# Nanobody mutants against a bacterial 3-hydroxyacyl-ACP dehydratase

The target is a bacterial 3-hydroxyacyl-ACP dehydratase.

Target sequence: MRLTNGLFIIESIQDTEGGFEAVLRTNPEHPIYKAHFPGSPITPGVCIIQAAGELLEKILNRKLYLKTVKNVKFLSVIIPEEGKKIRYSFSNIAEDENGVKTQVVVSDDSTVYAKISLIFSNERL

Starting nanobody, numbered sequentially along the chain: QVQLQESGGGLVQAGGSLRLSCAASGSLSGFVRWTWYRQAPGKQREWVATMSSSGSTSYASSVEGRFTLSRDNAKNTVYLQMNSLKPEDTAVYYCNLFLNIDHYWGQGTQVTVSS

The two are predicted to dock like this:
Amino acid sequence: MRLTNGLFIIESIQDTEGGFEAVLRTNPEHPIYKAHFPGSPITPGVCIIQAAGELLEKILNRKLYLKTVKNVKFLSVIIPEEGKKIRYSFSNIAEDENGVKTQVVVSDDSTVYAKISLIFSNERL
Amino acid sequence: QVQLQESGGGLVQAGGSLRLSCAASGSLSGFVRWTWYRQAPGKQREWVATMSSSGSTSYASSVEGRFTLSRDNAKNTVYLQMNSLKPEDTAVYYCNLFLNIDHYWGQGTQVTVSS
């Protein structure tokens, strides 16, 4: 299962104490890394946010439109590597017929890459 | 391959009750999320209720207080208890199971609430 046109691949989803967590594999072959940046691939912050939305869309089976990005912190760069895995941990998930709110931590065993609070709507803005 | 079997729909007078069931074939090991949707003629499919993998429930505001999700893990079955039914609850009700990384759908069961 692909995210952001093949930037990440979903490997598994698991329950956590506060919600759920997706394990993703990075893709150093993604075309975006030719432009961002030549010789120094770095995952764009907007793609990190977009992947969170796509994960929720797939898991929740609903079309989501980003309404608000709150309390966003990009704490470390995600450098893609063959076989590298990262985790998207979703917590404080609130769903209703109008949308979804959640907090997201992007990390691996040694590094926290991002902490983001997101609000999505089921309807176009 | 998981297959879902929905049952319990039918015709009921306003104020009545129905209990929908959605039974899954096969193993439900791992991350499991159950959702009921409904679709009235000429309308978009709308979310009704969800049970998370941990068992937490959430409901659309139009049904909260009247509908209750529950599950029987031994039977791989989720239930939607629908009380105080209204004519606007008339729809085909669909069960969706998210298992690990895939969605599975039932064929739908008709609920008709007459005034």
């Amino acid at each position: 299962m692909r995210l952001t046109n093949g930037l990440f691949i979903i490997e598994s989803i698991q329950d956590t104490e506060g919600g759920f967590e997706a394990v993703l594999r990075t893709n150093p072959e993604h075309p975006i890394y030719k432009a961002h940046f030549p010789g120094s691939p770095i995952t764009p912050g907007v793609c990190i946010i977009q992947a969170a939305g796509e994960l929720l869309e797939k898991i929740l089976n609903r079309k989501l439109y980003l309404k608000t990005v709150k309390n966003v912190k990009f704490l470390s760069v995600i450098i893609p590597e063959e076989g590298k895995k990262i985790r998207y941990s979703f917590s404080n998930i609130a769903e209703d017929e109008n949308g979804v709110k959640t907090q997201v931590v992007v990390s691996d065993d040694s590094t926290v890459y991002a902490k983001i609070s997101l609000i999505f709507s089921n309807e176009r803005l | 391959q998981v297959q879902l079997q929905e049952s319990g729909g039918g015709l009921v007078q306003a104020g009545g009750s129905l209990r929908l069931s959605c039974a899954a074939s096969g193993s439900l090991s791992g991350f499991v999320r159950w959702t009921w949707y409904r679709q009235a003629p000429g309308k978009q499919r709308e979310w009704v209720a969800t049970m998370s993998s941990s068992g937490s429930t959430s409901y659309a505001s139009s049904v909260e207080g009247r509908f209750t999700l529950s599950r029987d893990n031994a039977k791989n079955t989720v239930y939607l208890q629908m009380n105080s039914l209204k004519p606007e609850d008339t729809a085909v009700y669909y069960c969706n199971l998210f298992l690990n990384i895939d969605h599975y759908w039932g064929q739908g069961t008709q609920v008709t609430v007459s005034s």

Every structure and binding effect described here is predicted by computation, and none is measured.

## CDR2 and CDR3 at the target's strand and helix

The first mutant changes the nanobody from S to A at position 53 in CDR2 and from F to L at position 98 in CDR3. S53 hydrogen-bonds to target D15, while F98 rests against target I13, in the same strand, and I59, in a helix. Computed binding goes down sharply. The mutant has no reliable docked position, perhaps because it gives up both a hydrogen-bonding hydroxyl and a broad aromatic surface.

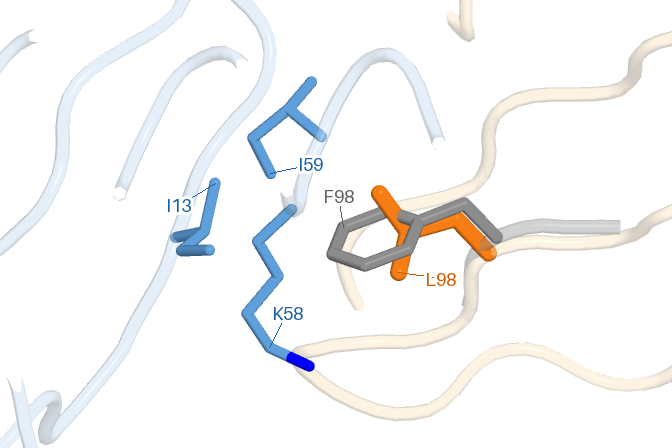
F to L at position 98 near target I13, K58 and I59, with the old side chain in gray, the new in orange and target residues in blue. The close-ups each come from a single predicted structure, whose polar contacts are dashed; only those that persist from model to model count as bonds in the text.

The next changes are S to F at position 53 and S to D at position 54. Both CDR2 serines face target D15, S53 with its hydrogen bond and S54 with a glancing contact. This is a far poorer predicted binder, and its placement is uncertain. A bulky ring that cannot replace the bond to D15 is one possible cause.

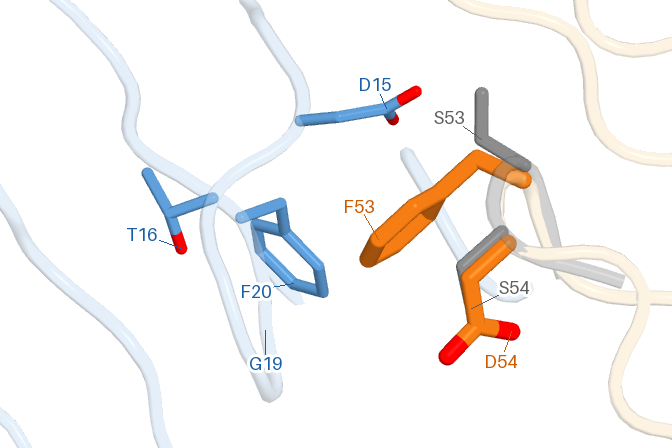
S to F at position 53 and S to D at position 54, with target D15, T16, G19 and F20.

S to H at position 58 in CDR2 comes with H to K at position 103 in CDR3. S58 only grazes target E95, whereas H103 hydrogen-bonds to the backbone of target K58 and lies against N61. The modelled interaction gets much weaker. No dependable complex emerges, but a flexible lysine may be a poor substitute for a compact ring at the end of the target helix.

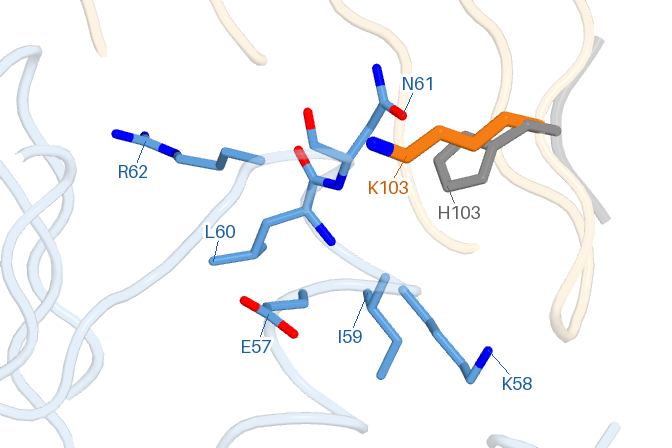
H to K at position 103, overlaid on the parent's pose, with target E57 through R62.

Within CDR3, a mutant combines I to F at position 101 with H to A at position 103. I101 contacts target I13, and H103 holds the K58 backbone. Computed binding drops a long way, leaving the pose unresolved. Alanine cannot make the histidine's side-chain hydrogen bond, and the phenylalanine may also fit badly.

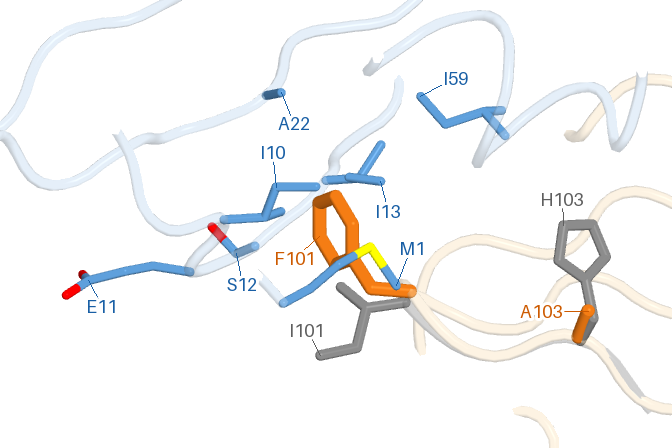
I to F at position 101 and H to A at position 103, overlaid on the parent's pose, with target residues including M1, I10, I13 and I59.

S to T at position 53 and F to I at position 98 revisit the contacts with target D15 and with I13 and I59. The result is a much poorer predicted binder, with no trustworthy pose. Threonine keeps a hydroxyl and isoleucine stays hydrophobic, so shape may matter as well as chemical class at one or both sites. The starting nanobody remains the parent sequence.

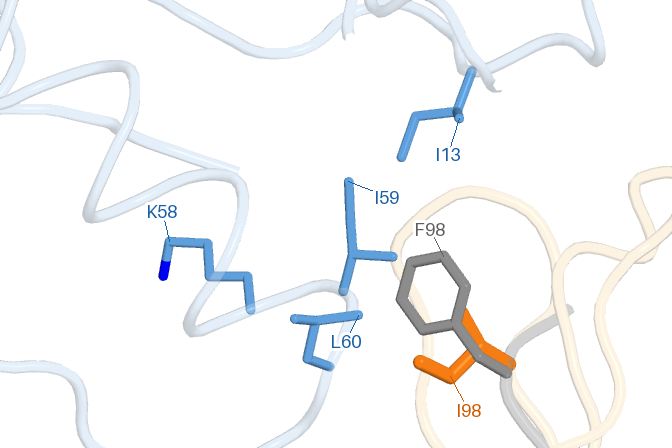
F to I at position 98, overlaid on the parent's pose, with target I13, K58, I59 and L60.

## Around target I93 and E95

Two CDR2 serines change: S to A at position 52 and S to F at position 58. S52 has no lasting contact with the target, and S58 just reaches E95. Computed binding goes up, and this mutant becomes the parent sequence.

A52 still makes no consistent contact, but F58 lies across target I93 and E95. The ring probably covers nonpolar surface beyond a serine's reach, including the glutamate's carbon chain, though an indirect effect of A52 is possible. The gain comes despite nanobody F31, I101 and W105 losing contact with target I59, I13 and N61, respectively.

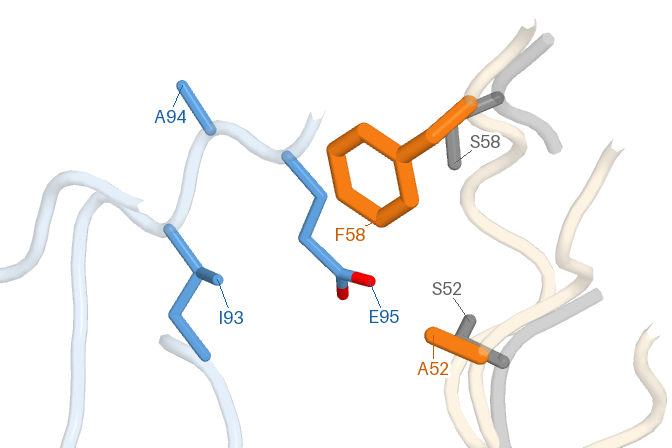
S to F at position 58 and S to A at position 52, with target I93, A94 and E95.

F to R at position 58 is paired with H to D at position 103. In the parent sequence, F58 covers target I93 and E95, and H103 bonds to the backbone of K58 and I59. The modelled interaction weakens greatly, and the docking is unreliable. Arginine could in principle pair with E95, but it puts charge beside I93. Aspartate is unlikely to suit the exposed carbonyl oxygens typical of a helix end.

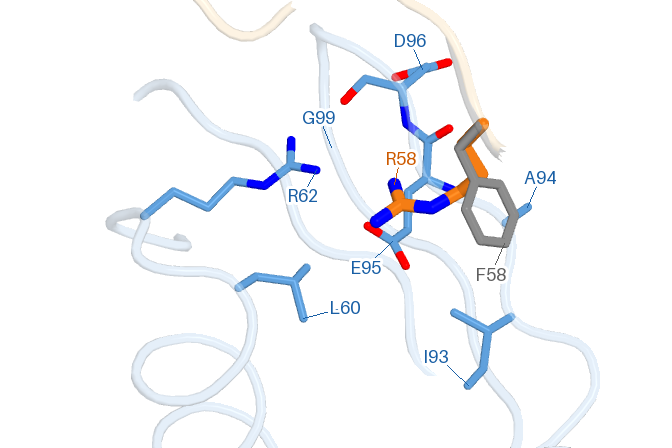
F to R at position 58, overlaid on the parent's pose, with target residues including I93, A94, E95 and D96.

Next come R to N at position 33 in CDR1 and Y to S at position 59 in CDR2. R33 forms a salt bridge with target E95 and leans on I59 and L60, while Y59 brushes target E97. Computed binding falls steeply. The complex is too uncertain to read, though a short, neutral asparagine presumably cannot replace arginine's reach or charge.

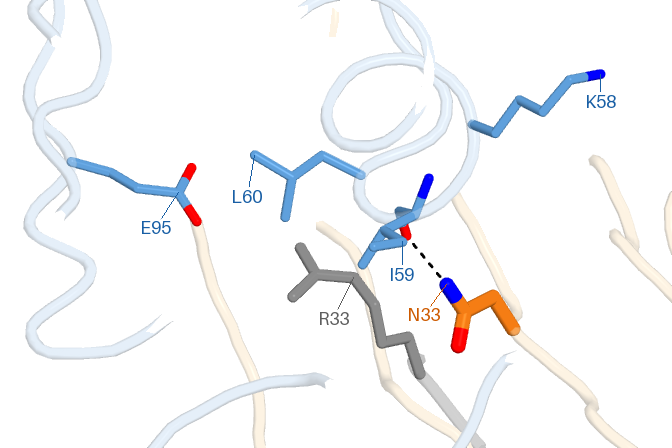
R to N at position 33, with target K58, I59, L60 and E95.

S to V at position 53 and F to L at position 58 replace the hydrogen bond to target D15 and the ring over I93 and E95. This mutant is a poorer predicted binder, and the parent sequence stays.

V53 now contacts target F20 and I93, and its backbone hydrogen-bonds to E95. L58 keeps E95 but loses I93. Nanobody F31 and I101 also recover their contacts with target I59 and I13. These additions apparently do not make up for the lost bond to D15, the smaller side chain at position 58, or both.

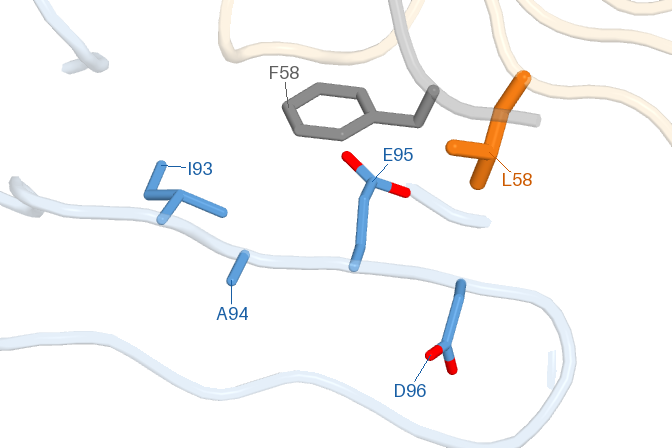
F to L at position 58, with target I93, A94, E95 and D96.

## Around the target's I13 to D15 strand

F to Y at position 31 in CDR1 accompanies S to D at position 54. F31 sits against target I13, Q14 and F20, and S54 lightly contacts D15. The modelled interaction gets stronger, so both changes enter the parent sequence.

Y31 lies against target I13, D15 and F20, D54 remains marginal to D15, and nanobody I101 regains target I13. Tyrosine may suit this mixed surface by keeping the ring while adding a polar tip, although no new hydrogen bond appears. The contacts offer no explanation for a benefit from D54, an acid beside an acid.

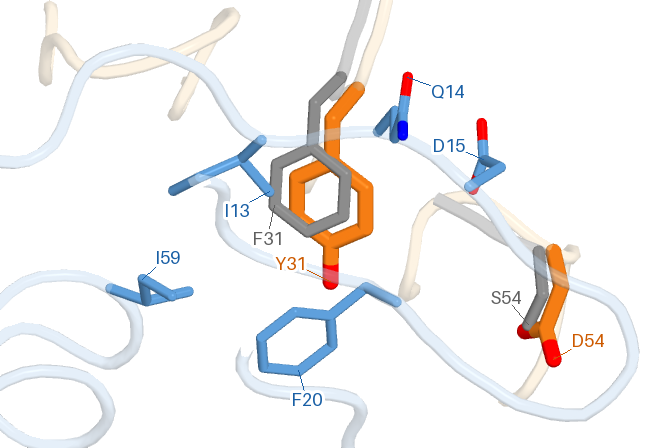
F to Y at position 31 and S to D at position 54, with target I13, Q14, D15, F20 and I59.

Another mutant carries G to E at position 30 in CDR1 and F to Y at position 58. G30 skims target D15, and F58 covers I93 and E95. Computed binding is far lower, with no settled pose. Glutamate may repel D15 or restrict the loop, and the added hydroxyl may be awkward near I93.

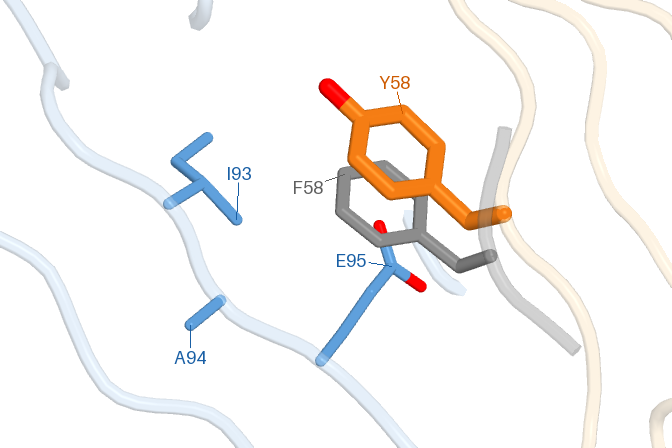
F to Y at position 58, with target I93, A94 and E95.

Y to S at position 31 is combined with N to R at position 100 in CDR3. Y31 spans target I13, D15 and F20, while N100 has only a faint contact with I13. The modelled interaction becomes much weaker and its geometry unclear. Removing the ring probably uncovers the hydrophobic patch, which a charged arginine is ill suited to fill.

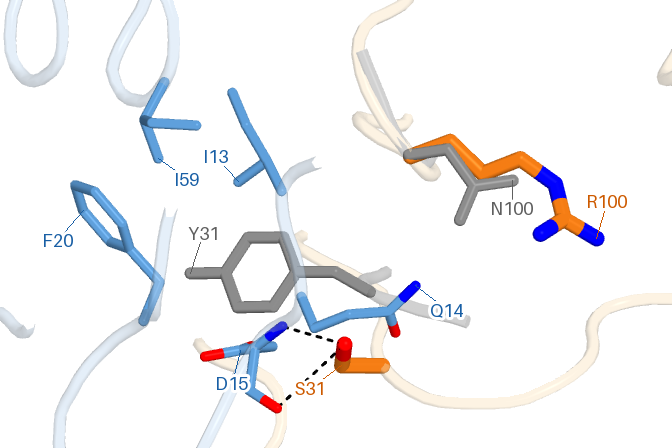
Y to S at position 31 and N to R at position 100, with target I13, Q14, D15, F20 and I59.

S to R at position 53 joins F to Y at position 58, altering the residues that meet target D15 and the I93 and E95 pair. This is a much poorer predicted binder that cannot be placed reliably. Arginine may be too long for the serine's site despite its complementary charge. Y58 now features in two large losses, but never alone, so its share is unknown.

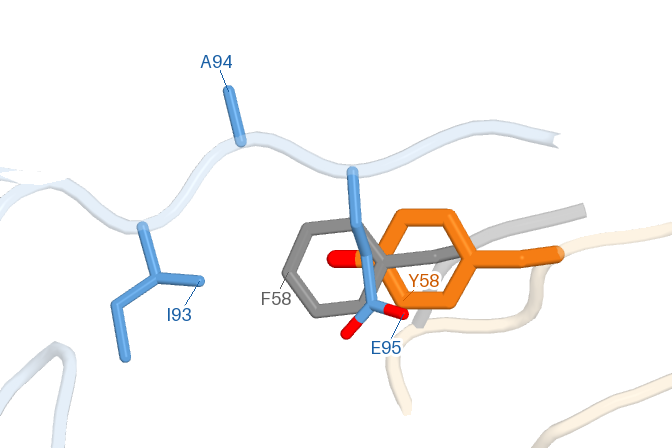
F to Y at position 58 beside target I93, A94 and E95.

## Contacts across the three CDRs

Y to W at position 59 comes with I to L at position 101. Nanobody Y59 grazes target E97, and I101 contacts target I13. Computed binding rises, making this the new parent sequence.

W59 makes only light contacts with target E95, D96 and E97, while L101 nestles against M1, I10 and I13. Elsewhere, nanobody R33 contacts target I59 and framework Y37 hydrogen-bonds to N61. Leucine branches farther from the backbone than isoleucine, which may let it fill this hydrophobic patch better, but W59 could contribute too.

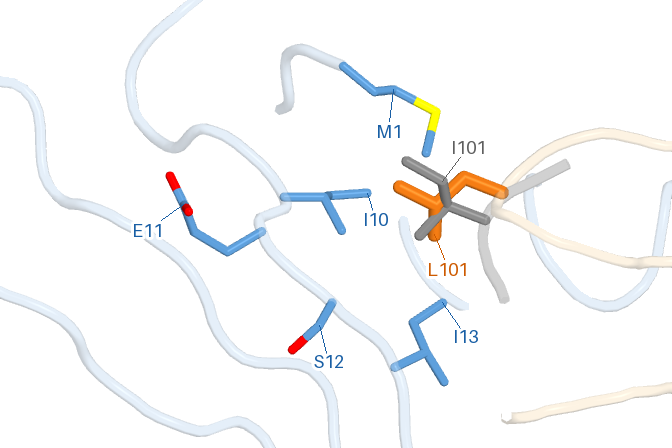
I to L at position 101, with target M1, I10, E11, S12 and I13.

Y to G at position 31 is paired with N to L at position 96 in CDR3. In this parent, Y31 covers target I13, Q14, D15 and F20, and N96 just reaches target N61. The modelled interaction weakens drastically, with no credible pose. Glycine removes the entire side chain and may loosen CDR1, while the leucine's effect cannot be separated.

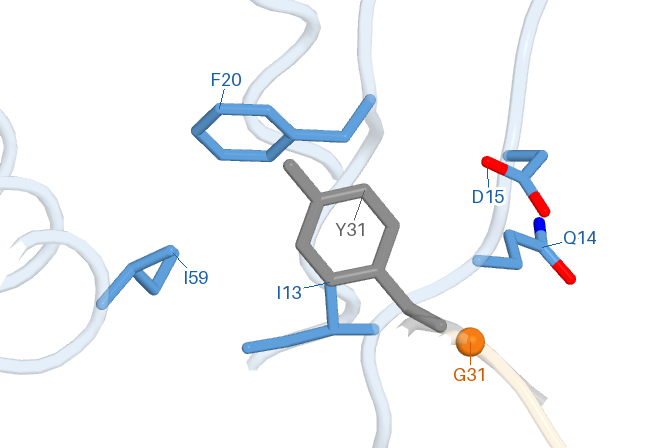
Y to G at position 31, overlaid on the parent's pose, with target I13, Q14, D15, F20 and I59.

Y to Q at position 31 and S to R at position 53 change the ring over the target strand and the serine bonded to D15. Computed binding goes down by a wide margin.

Q31 retains only a slight contact with target D15. R53 lies along D15 and bonds to its backbone, without a salt bridge. Nanobody R33 trades target I59 for F20, W47 gains E95, D54 gains G18, and Y37 loses its bond to N61. The nanobody seems to shift, and its new contacts probably fail to replace the aromatic cover.

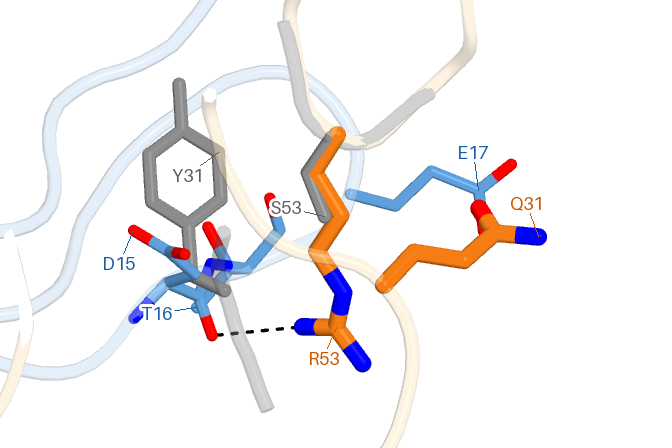
Y to Q at position 31 and S to R at position 53, with the parent overlaid on the new pose beside target D15, T16 and E17.

F to K at position 58 comes with H to N at position 103. F58 rests on target I93 and E95, while H103 bonds to the K58 and I59 backbone and contacts N61. The mutant is a far poorer predicted binder, and its pose is doubtful. Lysine lacks the flat hydrophobic face, and asparagine, though a hydrogen-bond donor, may not match histidine's geometry.

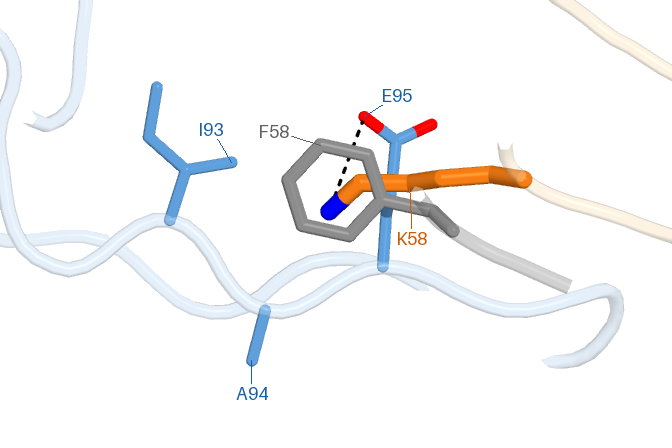
F to K at position 58, with target I93, A94 and E95.

## The whole interface and what the predictions favor

The best design adds Y31, A52, D54, F58, W59 and L101 to the starting nanobody. It is a far better predicted binder than the start, and its modelled interface is confident.

Final sequence: QVQLQESGGGLVQAGGSLRLSCAASGSLSGYVRWTWYRQAPGKQREWVATMASDGSTFWASSVEGRFTLSRDNAKNTVYLQMNSLKPEDTAVYYCNLFLNLDHYWGQGTQVTVSS

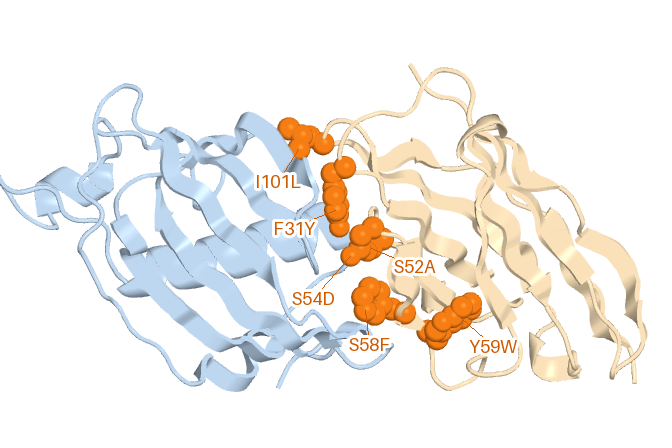
The final complex, with the target in pale blue, the nanobody in pale orange and the side chains that differ from the start as orange spheres.

The predictions favor hydrophobic cover around target I13: an aromatic ring at nanobody position 31 that also reaches F20, phenylalanine at 98 bridging to I59, and leucine at 101 extending to M1 and I10. On the other side, they favor phenylalanine at 58 over target I93 and E95.

The favored designs also keep a set of polar contacts. Nanobody R33 pairs with target E95, S53 bonds to D15, and H103 bonds to the K58 and I59 backbone. The framework residues Y37, at target N61, and W47 and S61, at E97, add contacts that no mutant tests.

Changes to avoid include removing the ring at 31 or 98, replacing R33, S53 or H103, and substituting F58, even with tyrosine or with a positive charge that might seem to suit E95. Every mutant carries two changes, so these preferences are inferred from patterns, and they are firmest at positions 31, 53, 58 and 103, where several different replacements accompany lower computed binding.